Researcher: The target is an EF-hand domain-containing protein from Nocardioides: MKRVLSAAALVLAGATLTACGGAPTDASESDFCDAMTSAGQSIVEQGEKDGDEKVDFGDAIDELESTGTPEGISDDAREGFESVLDAMKELDGKTVDEVNDESDDLDGDDEFGDYYLETCSGA

The starting design is an 86-residue minibinder: SELREIAEELREEIREFSREVERLKREAKLGRKDKRELARIGLYQLRRFIRRAGRAAKKEDDEGLLEKIIFRLFDYLFKIIRFARQ

Here is the predicted structure of the unmutated complex.
Amino acid sequence: MKRVLSAAALVLAGATLTACGGAPTDASESDFCDAMTSAGQSIVEQGEKDGDEKVDFGDAIDELESTGTPEGISDDAREGFESVLDAMKELDGKTVDEVNDESDDLDGDDEFGDYYLETCSGA
Amino acid sequence: SELREIAEELREEIREFSREVERLKREAKLGRKDKRELARIGLYQLRRFIRRAGRAAKKEDDEGLLEKIIFRLFDYLFKIIRFARQ
């Protein structure tokens, strides 16, 4: 199906990049901040894993994806949130050594980080 | 407690990272190699704090301190990313 090169492809590509993140866009700020904390806790709980052990980001991915972002977030910051989810999905199930090697090539979005730090600092 | 020590050391580590970024700016050492080296040092420290936090969280049950540590881990991560992208 290589595809649907025409208008359908543009719609799918657009939805994939912006609207098609899949996560809700009507979270409360408190639910968003709680989901970020829960995701961080899930990651920290794996902190003692050895380099040959596999990371399990499944619970963190599920929490963030089911909760999504608040309506007040900018489009760019929301795109950054979706990129974080995509990165977690790419790393899920790899070994700690593989995650560390791949995260040395950092690729992230400043606007999501700014949004999170501003929104969740008063928790 | 170990969680309290981690929280304070992480705050100090973030300050030290920020000072080193400013030092590189003052010395005009913002070439790609210099930025990658500082970012790699930051990531190494971040991973060490994640490991310490995980170990401490198994022994201590202080939800407030753990939440503070998690917020600071994200703060550090996002500062490393911002610097690496400059």

How does it sit on the target?

Modeller: All structures and binding effects here are computed predictions, not measurements. The binder's third helix lays L66, I70, F71, F74 and F78 against target helices around G40 and Y116, and its end reaches the acidic stretch from D104 to D110. On the binder's second helix, L43 and R47 lie near that stretch, while R51, R55 and K58 meet target E48.

Researcher: What does I70A do?

Modeller: Binder I70 rests against target T37, G40 and Q41. Predicted affinity decreases sharply, so the starting design remains the parent sequence. No reliable bound arrangement emerges; alanine is probably too small to fill the space over the target's glycine.

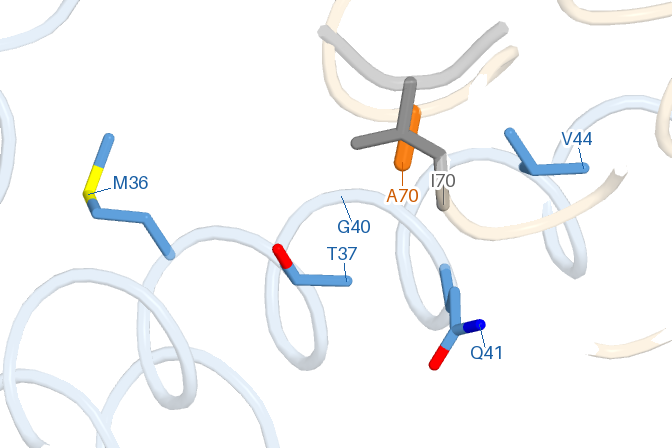
I70A near target T37, G40 and Q41, with the old side chain gray, the new one orange and target residues blue. In every panel, a dashed line is a polar contact in that particular model; only those that persist from model to model count as bonds in the text.

Researcher: And L43R?

Modeller: Binder L43 touches target L106. The mutation is predicted to boost binding and joins the parent sequence. R43 forms a salt bridge with target D104, suggesting that positive charge suits this acidic loop. Meanwhile, binder R47 loses its hydrogen bond to target S103, and binder F78 its contact with target L117.

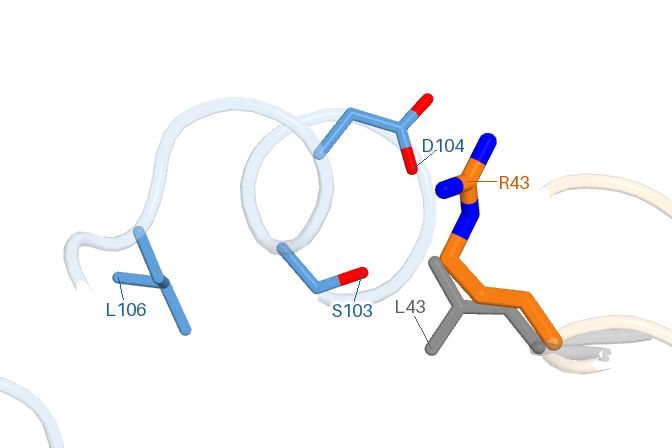
L43R beside target S103, D104 and L106.

Researcher: What about E16A?

Modeller: E16, on the binder's first helix, has no lasting contact with the target. Predicted affinity is essentially unchanged, and E16 stays. Alanine is also out of contact, which probably explains the result, although binder R85 loses a salt bridge to target D110.

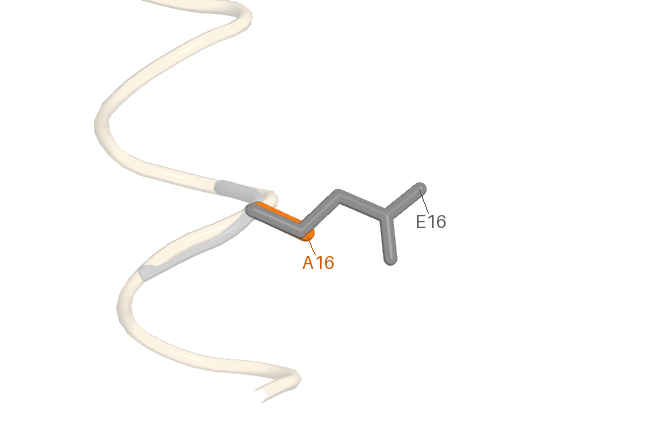
E16A, with no target residue close enough to draw.

Researcher: How does I70V/R82K fare?

Modeller: Binder I70 covers target T37, G40 and Q41, while binder R82 pairs with target D110 and D114. The variant is level by the score and is not kept. V70 touches the same residues, so a branched side chain may suffice where alanine does not. K82 still touches D110 but forms a salt bridge only with D114, and binder E63 gains a hydrogen bond to target Q41.

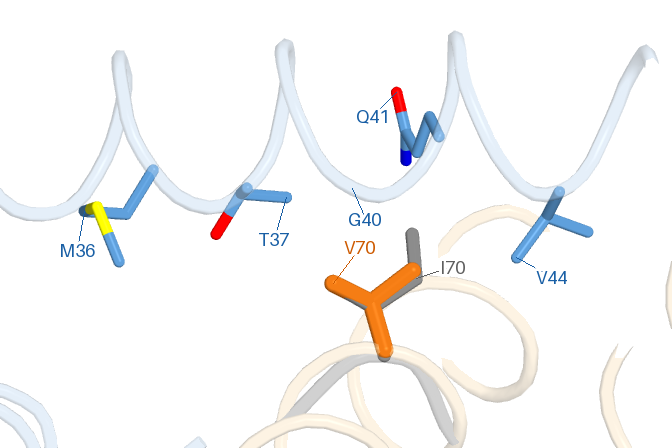
I70V against target T37, G40 and Q41.

Researcher: What happens with L66V/F74L?

Modeller: Binder L66 touches target Q41, and binder F74 sits among target M36, G40 and Y116. The pair is predicted to destabilize the complex greatly and is dropped. The binder can no longer be placed with confidence. Losing the aromatic ring may leave a gap between the target helices, but this round cannot separate the two mutations.

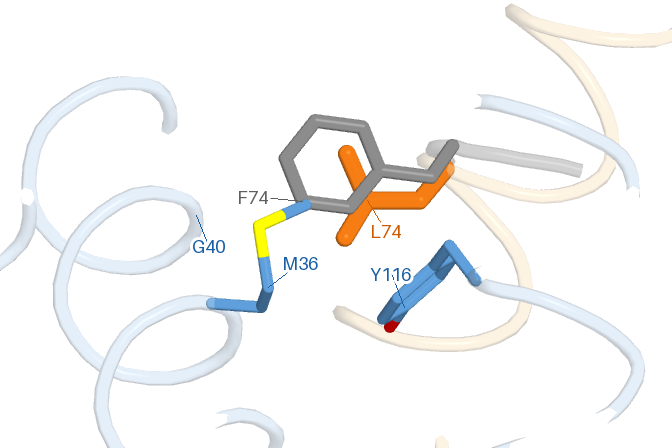
F74L among target M36, G40 and Y116.

Researcher: And R47H?

Modeller: In the parent sequence, binder R47 leans on target N100. Predicted affinity holds about steady, and arginine stays. H47 hydrogen-bonds to N100, and binder R43 gains a hydrogen bond to target S103. A full positive charge at 47 seems dispensable here.

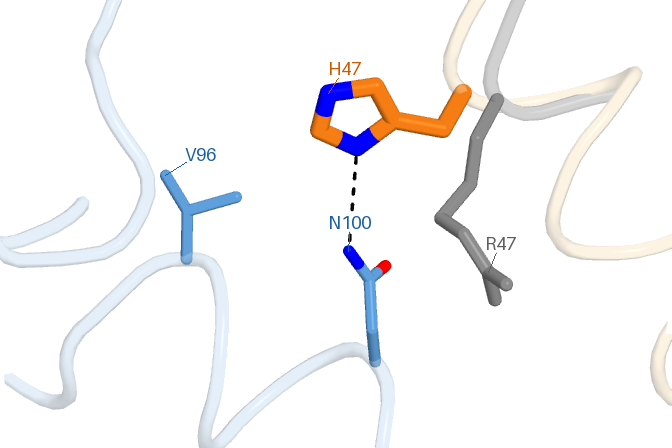
R47H near target V96 and N100.

Researcher: What does R43H/L66V do?

Modeller: Binder R43 pairs with target D104, and binder L66 meets target Q41. This variant is inferior by the score and is set aside. H43 touches D104 without a salt bridge, and V66 loses steady contact. Binder R47 gains a bridge to D104 and F78 regains target L117, but binder R51 loses its packing against target E48 and R85 its bridge to target D110. Lost charge, shorter reach or both could be responsible.

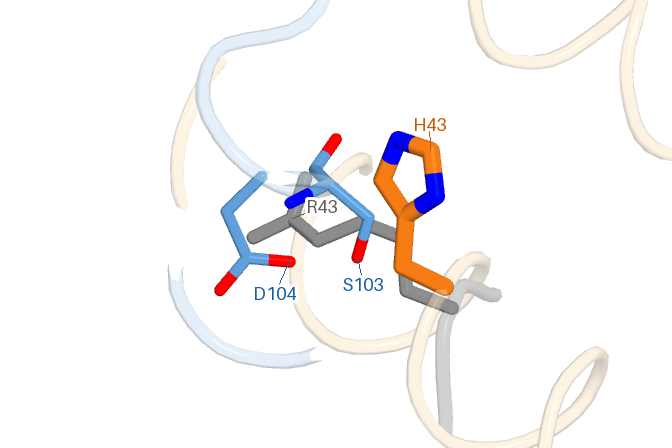
R43H beside target S103 and D104.

Researcher: What about R4A?

Modeller: R4 lies on the binder's first helix, off the interface. The mutation is predicted to leave binding much the same and is not carried forward. A4 makes no steady contact either, so there is probably little to gain or lose.

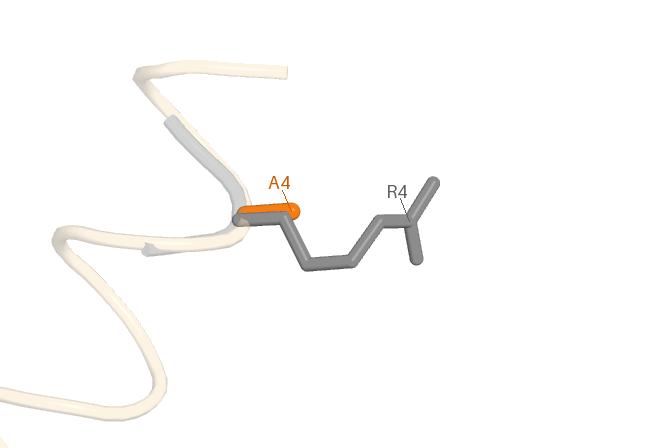
R4A, with no target residue within drawing range.

Researcher: How does R43N/R47Y compare?

Modeller: Binder R43 has its bridge to target D104, and binder R47 touches target N100. Predicted affinity decreases, so both arginines stay. N43 hydrogen-bonds to the backbone of target S103, and Y47 lies against target V96 and N100. At target E48, binder K58 gains packing while R55 loses its salt bridge. The new contacts may not repay the loss of positive charge facing an acidic surface.

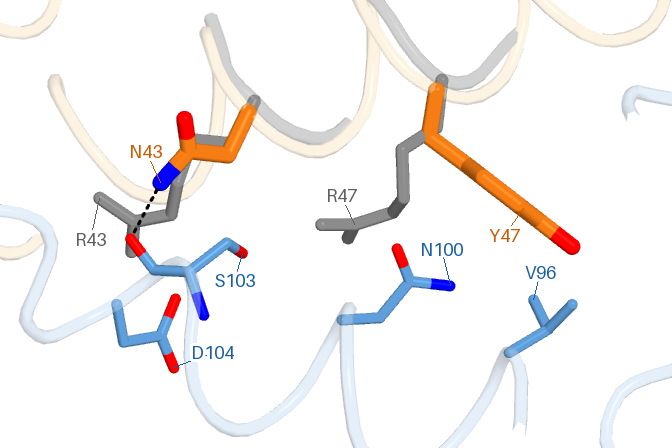
R43N/R47Y with target V96, N100, S103 and D104.

Researcher: And R43K?

Modeller: This again replaces the binder arginine paired with target D104. The two designs are comparable by the score, and the parent sequence stands. K43 keeps the salt bridge and hydrogen-bonds to target S103 and the N100 backbone. Either long, positive side chain appears to serve.

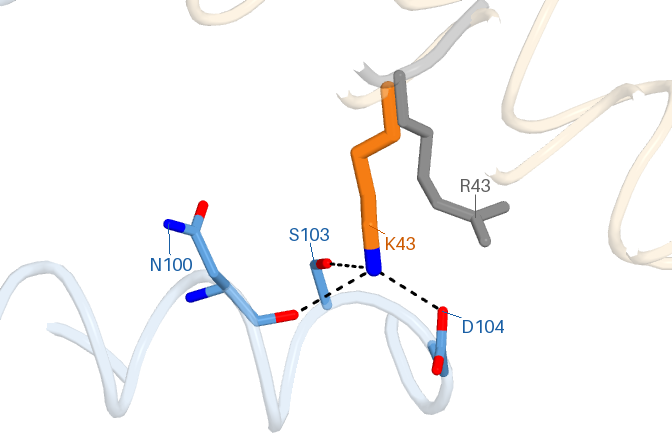
R43K near target N100, S103 and D104.

Researcher: What happens with R85Y?

Modeller: Binder R85, at the end of the third helix, touches target G108 and pairs with D110. The mutation is predicted to diminish binding and is discarded. Y85 contacts target L106 and D107 and hydrogen-bonds to the D104 backbone, but the salt bridge is gone. Among so many aspartates, charge probably matters more than aromatic packing.

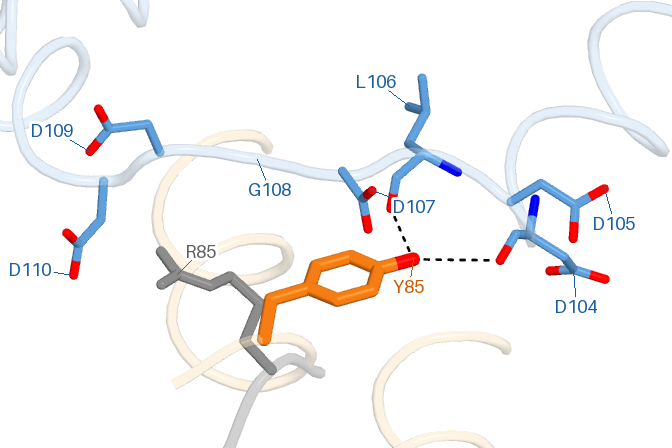
R85Y along the target stretch from D104 to D110.

Researcher: What about R51V/R55K?

Modeller: Binder R51 lies across target G47 and E48, and binder R55 forms a salt bridge with E48. Together the mutations are predicted to destabilize the complex, and neither is kept. V51 only grazes G47, and K55 touches E48 without the bridge. This loop may need arginine's reach, though the share of each position is unresolved.

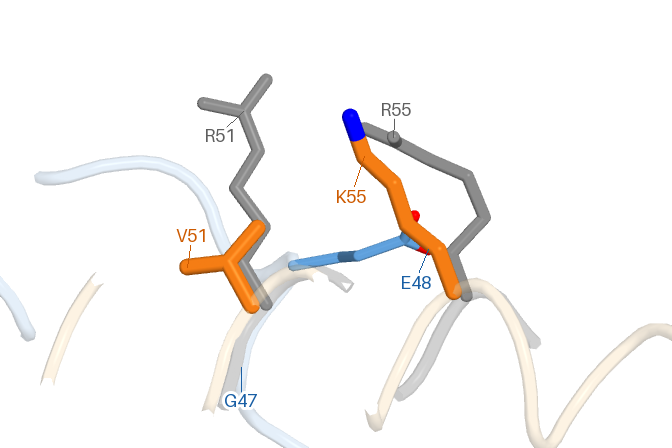
R51V/R55K facing target G47 and E48.

Researcher: How does D75E/I81R fare?

Modeller: On the binder's third helix, D75 touches target L117 and I81 touches target G108. Predicted affinity increases, and both mutations enter the parent sequence. E75 keeps the L117 contact. R81 forms a salt bridge with target D109, lies against L106 and hydrogen-bonds to the D104 backbone, while binder R82 gains a hydrogen bond to the backbone of target D110. Added positive charge at the acidic stretch is a plausible reason, but neither mutation appears alone.

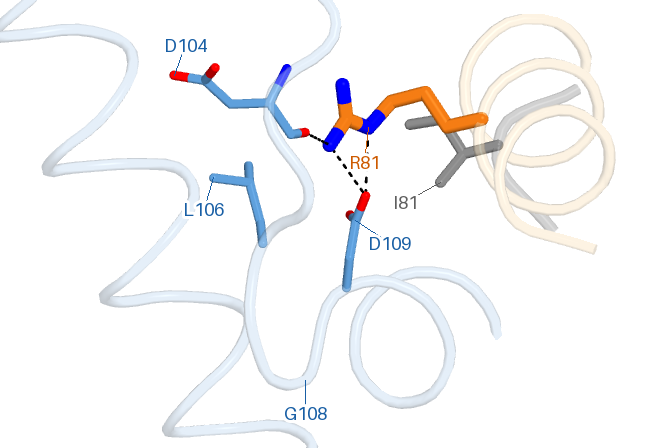
I81R among target D104, L106, G108 and D109.

Researcher: And Q45R?

Modeller: Q45, on the binder's second helix, has no consistent partner on the target. Predicted affinity barely moves, and glutamine stays. R45 finds no partner either, suggesting that extra positive charge needs to be well placed to help.

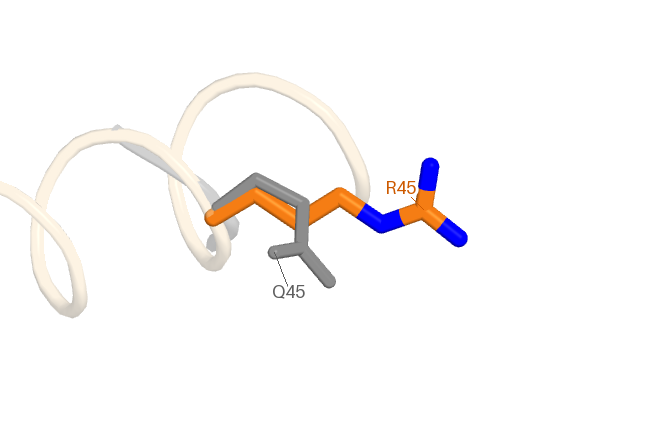
Q45R, with no target residue near enough to show.

Researcher: What does F74W do?

Modeller: Binder F74 nestles against target M36, G40 and Y116. The mutation is neutral by the score and is not adopted. W74 keeps those contacts and adds a hydrogen bond to the M36 backbone. The site seems to accept either aromatic ring.

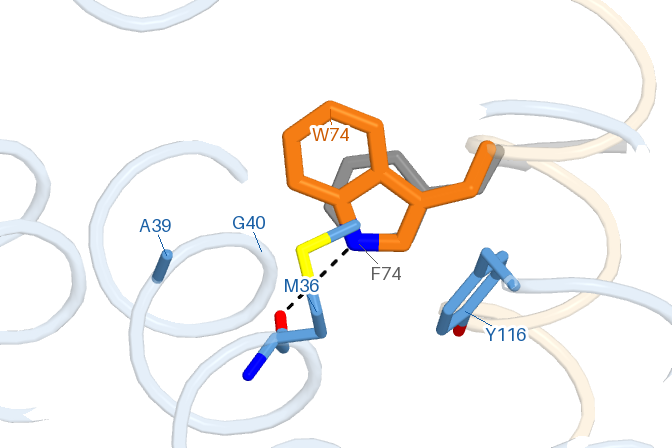
F74W among target M36, A39, G40 and Y116.

Researcher: What about R43Y?

Modeller: In the current parent sequence, binder R43 no longer holds a steady target contact. Predicted binding is about the same, and arginine stays. Y43 makes no lasting contact either. With binder R81 now engaging the loop around target D104, charge at 43 may matter less than before.

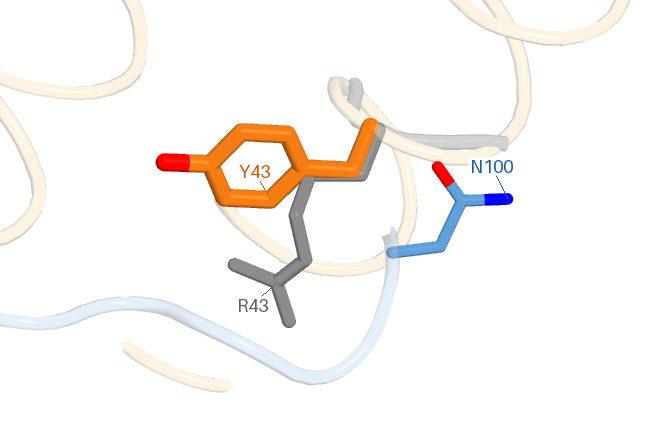
R43Y near target N100.

Researcher: Which design is best overall?

Modeller: The one carrying L43R/D75E/I81R, which is superior to the start by the score and has a confidently predicted interface: SELREIAEELREEIREFSREVERLKREAKLGRKDKRELARIGRYQLRRFIRRAGRAAKKEDDEGLLEKIIFRLFEYLFKIRRFARQ

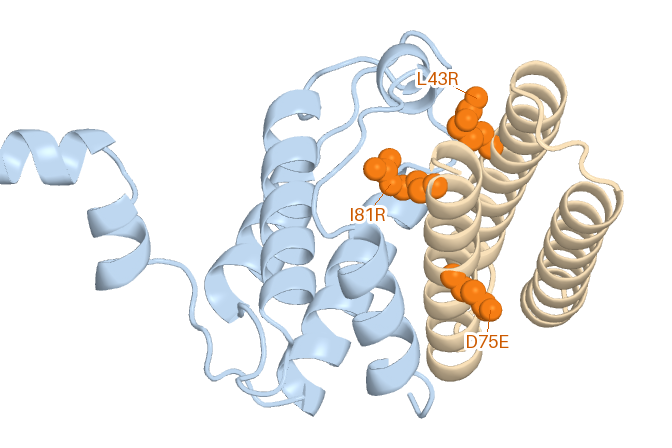
The final complex, with the target pale blue, the binder pale orange and the side chains changed by L43R/D75E/I81R as orange spheres.

Researcher: What does this target want from a binder?

Modeller: The predictions favor a hydrophobic helix face flanked by positive charge. Against the target helices, that means isoleucine or valine at binder position 70 and an aromatic ring at 74, with leucine retained at 66. Binder F71 and F78 also sit in this patch, though neither is varied.

For the target's acidic stretch, they favor arginine at binder position 85, arginine or lysine at 82, and R81 together with E75. A long, positive side chain at 43 helps before that pair arrives and seems optional afterward. Facing target E48, they favor keeping binder R51 and R55.

The changes to avoid, by these predictions, are alanine at 70, shrinking 66 and 74 together, shortening 51 and 55 together, and trading the charge at 85 for an aromatic ring.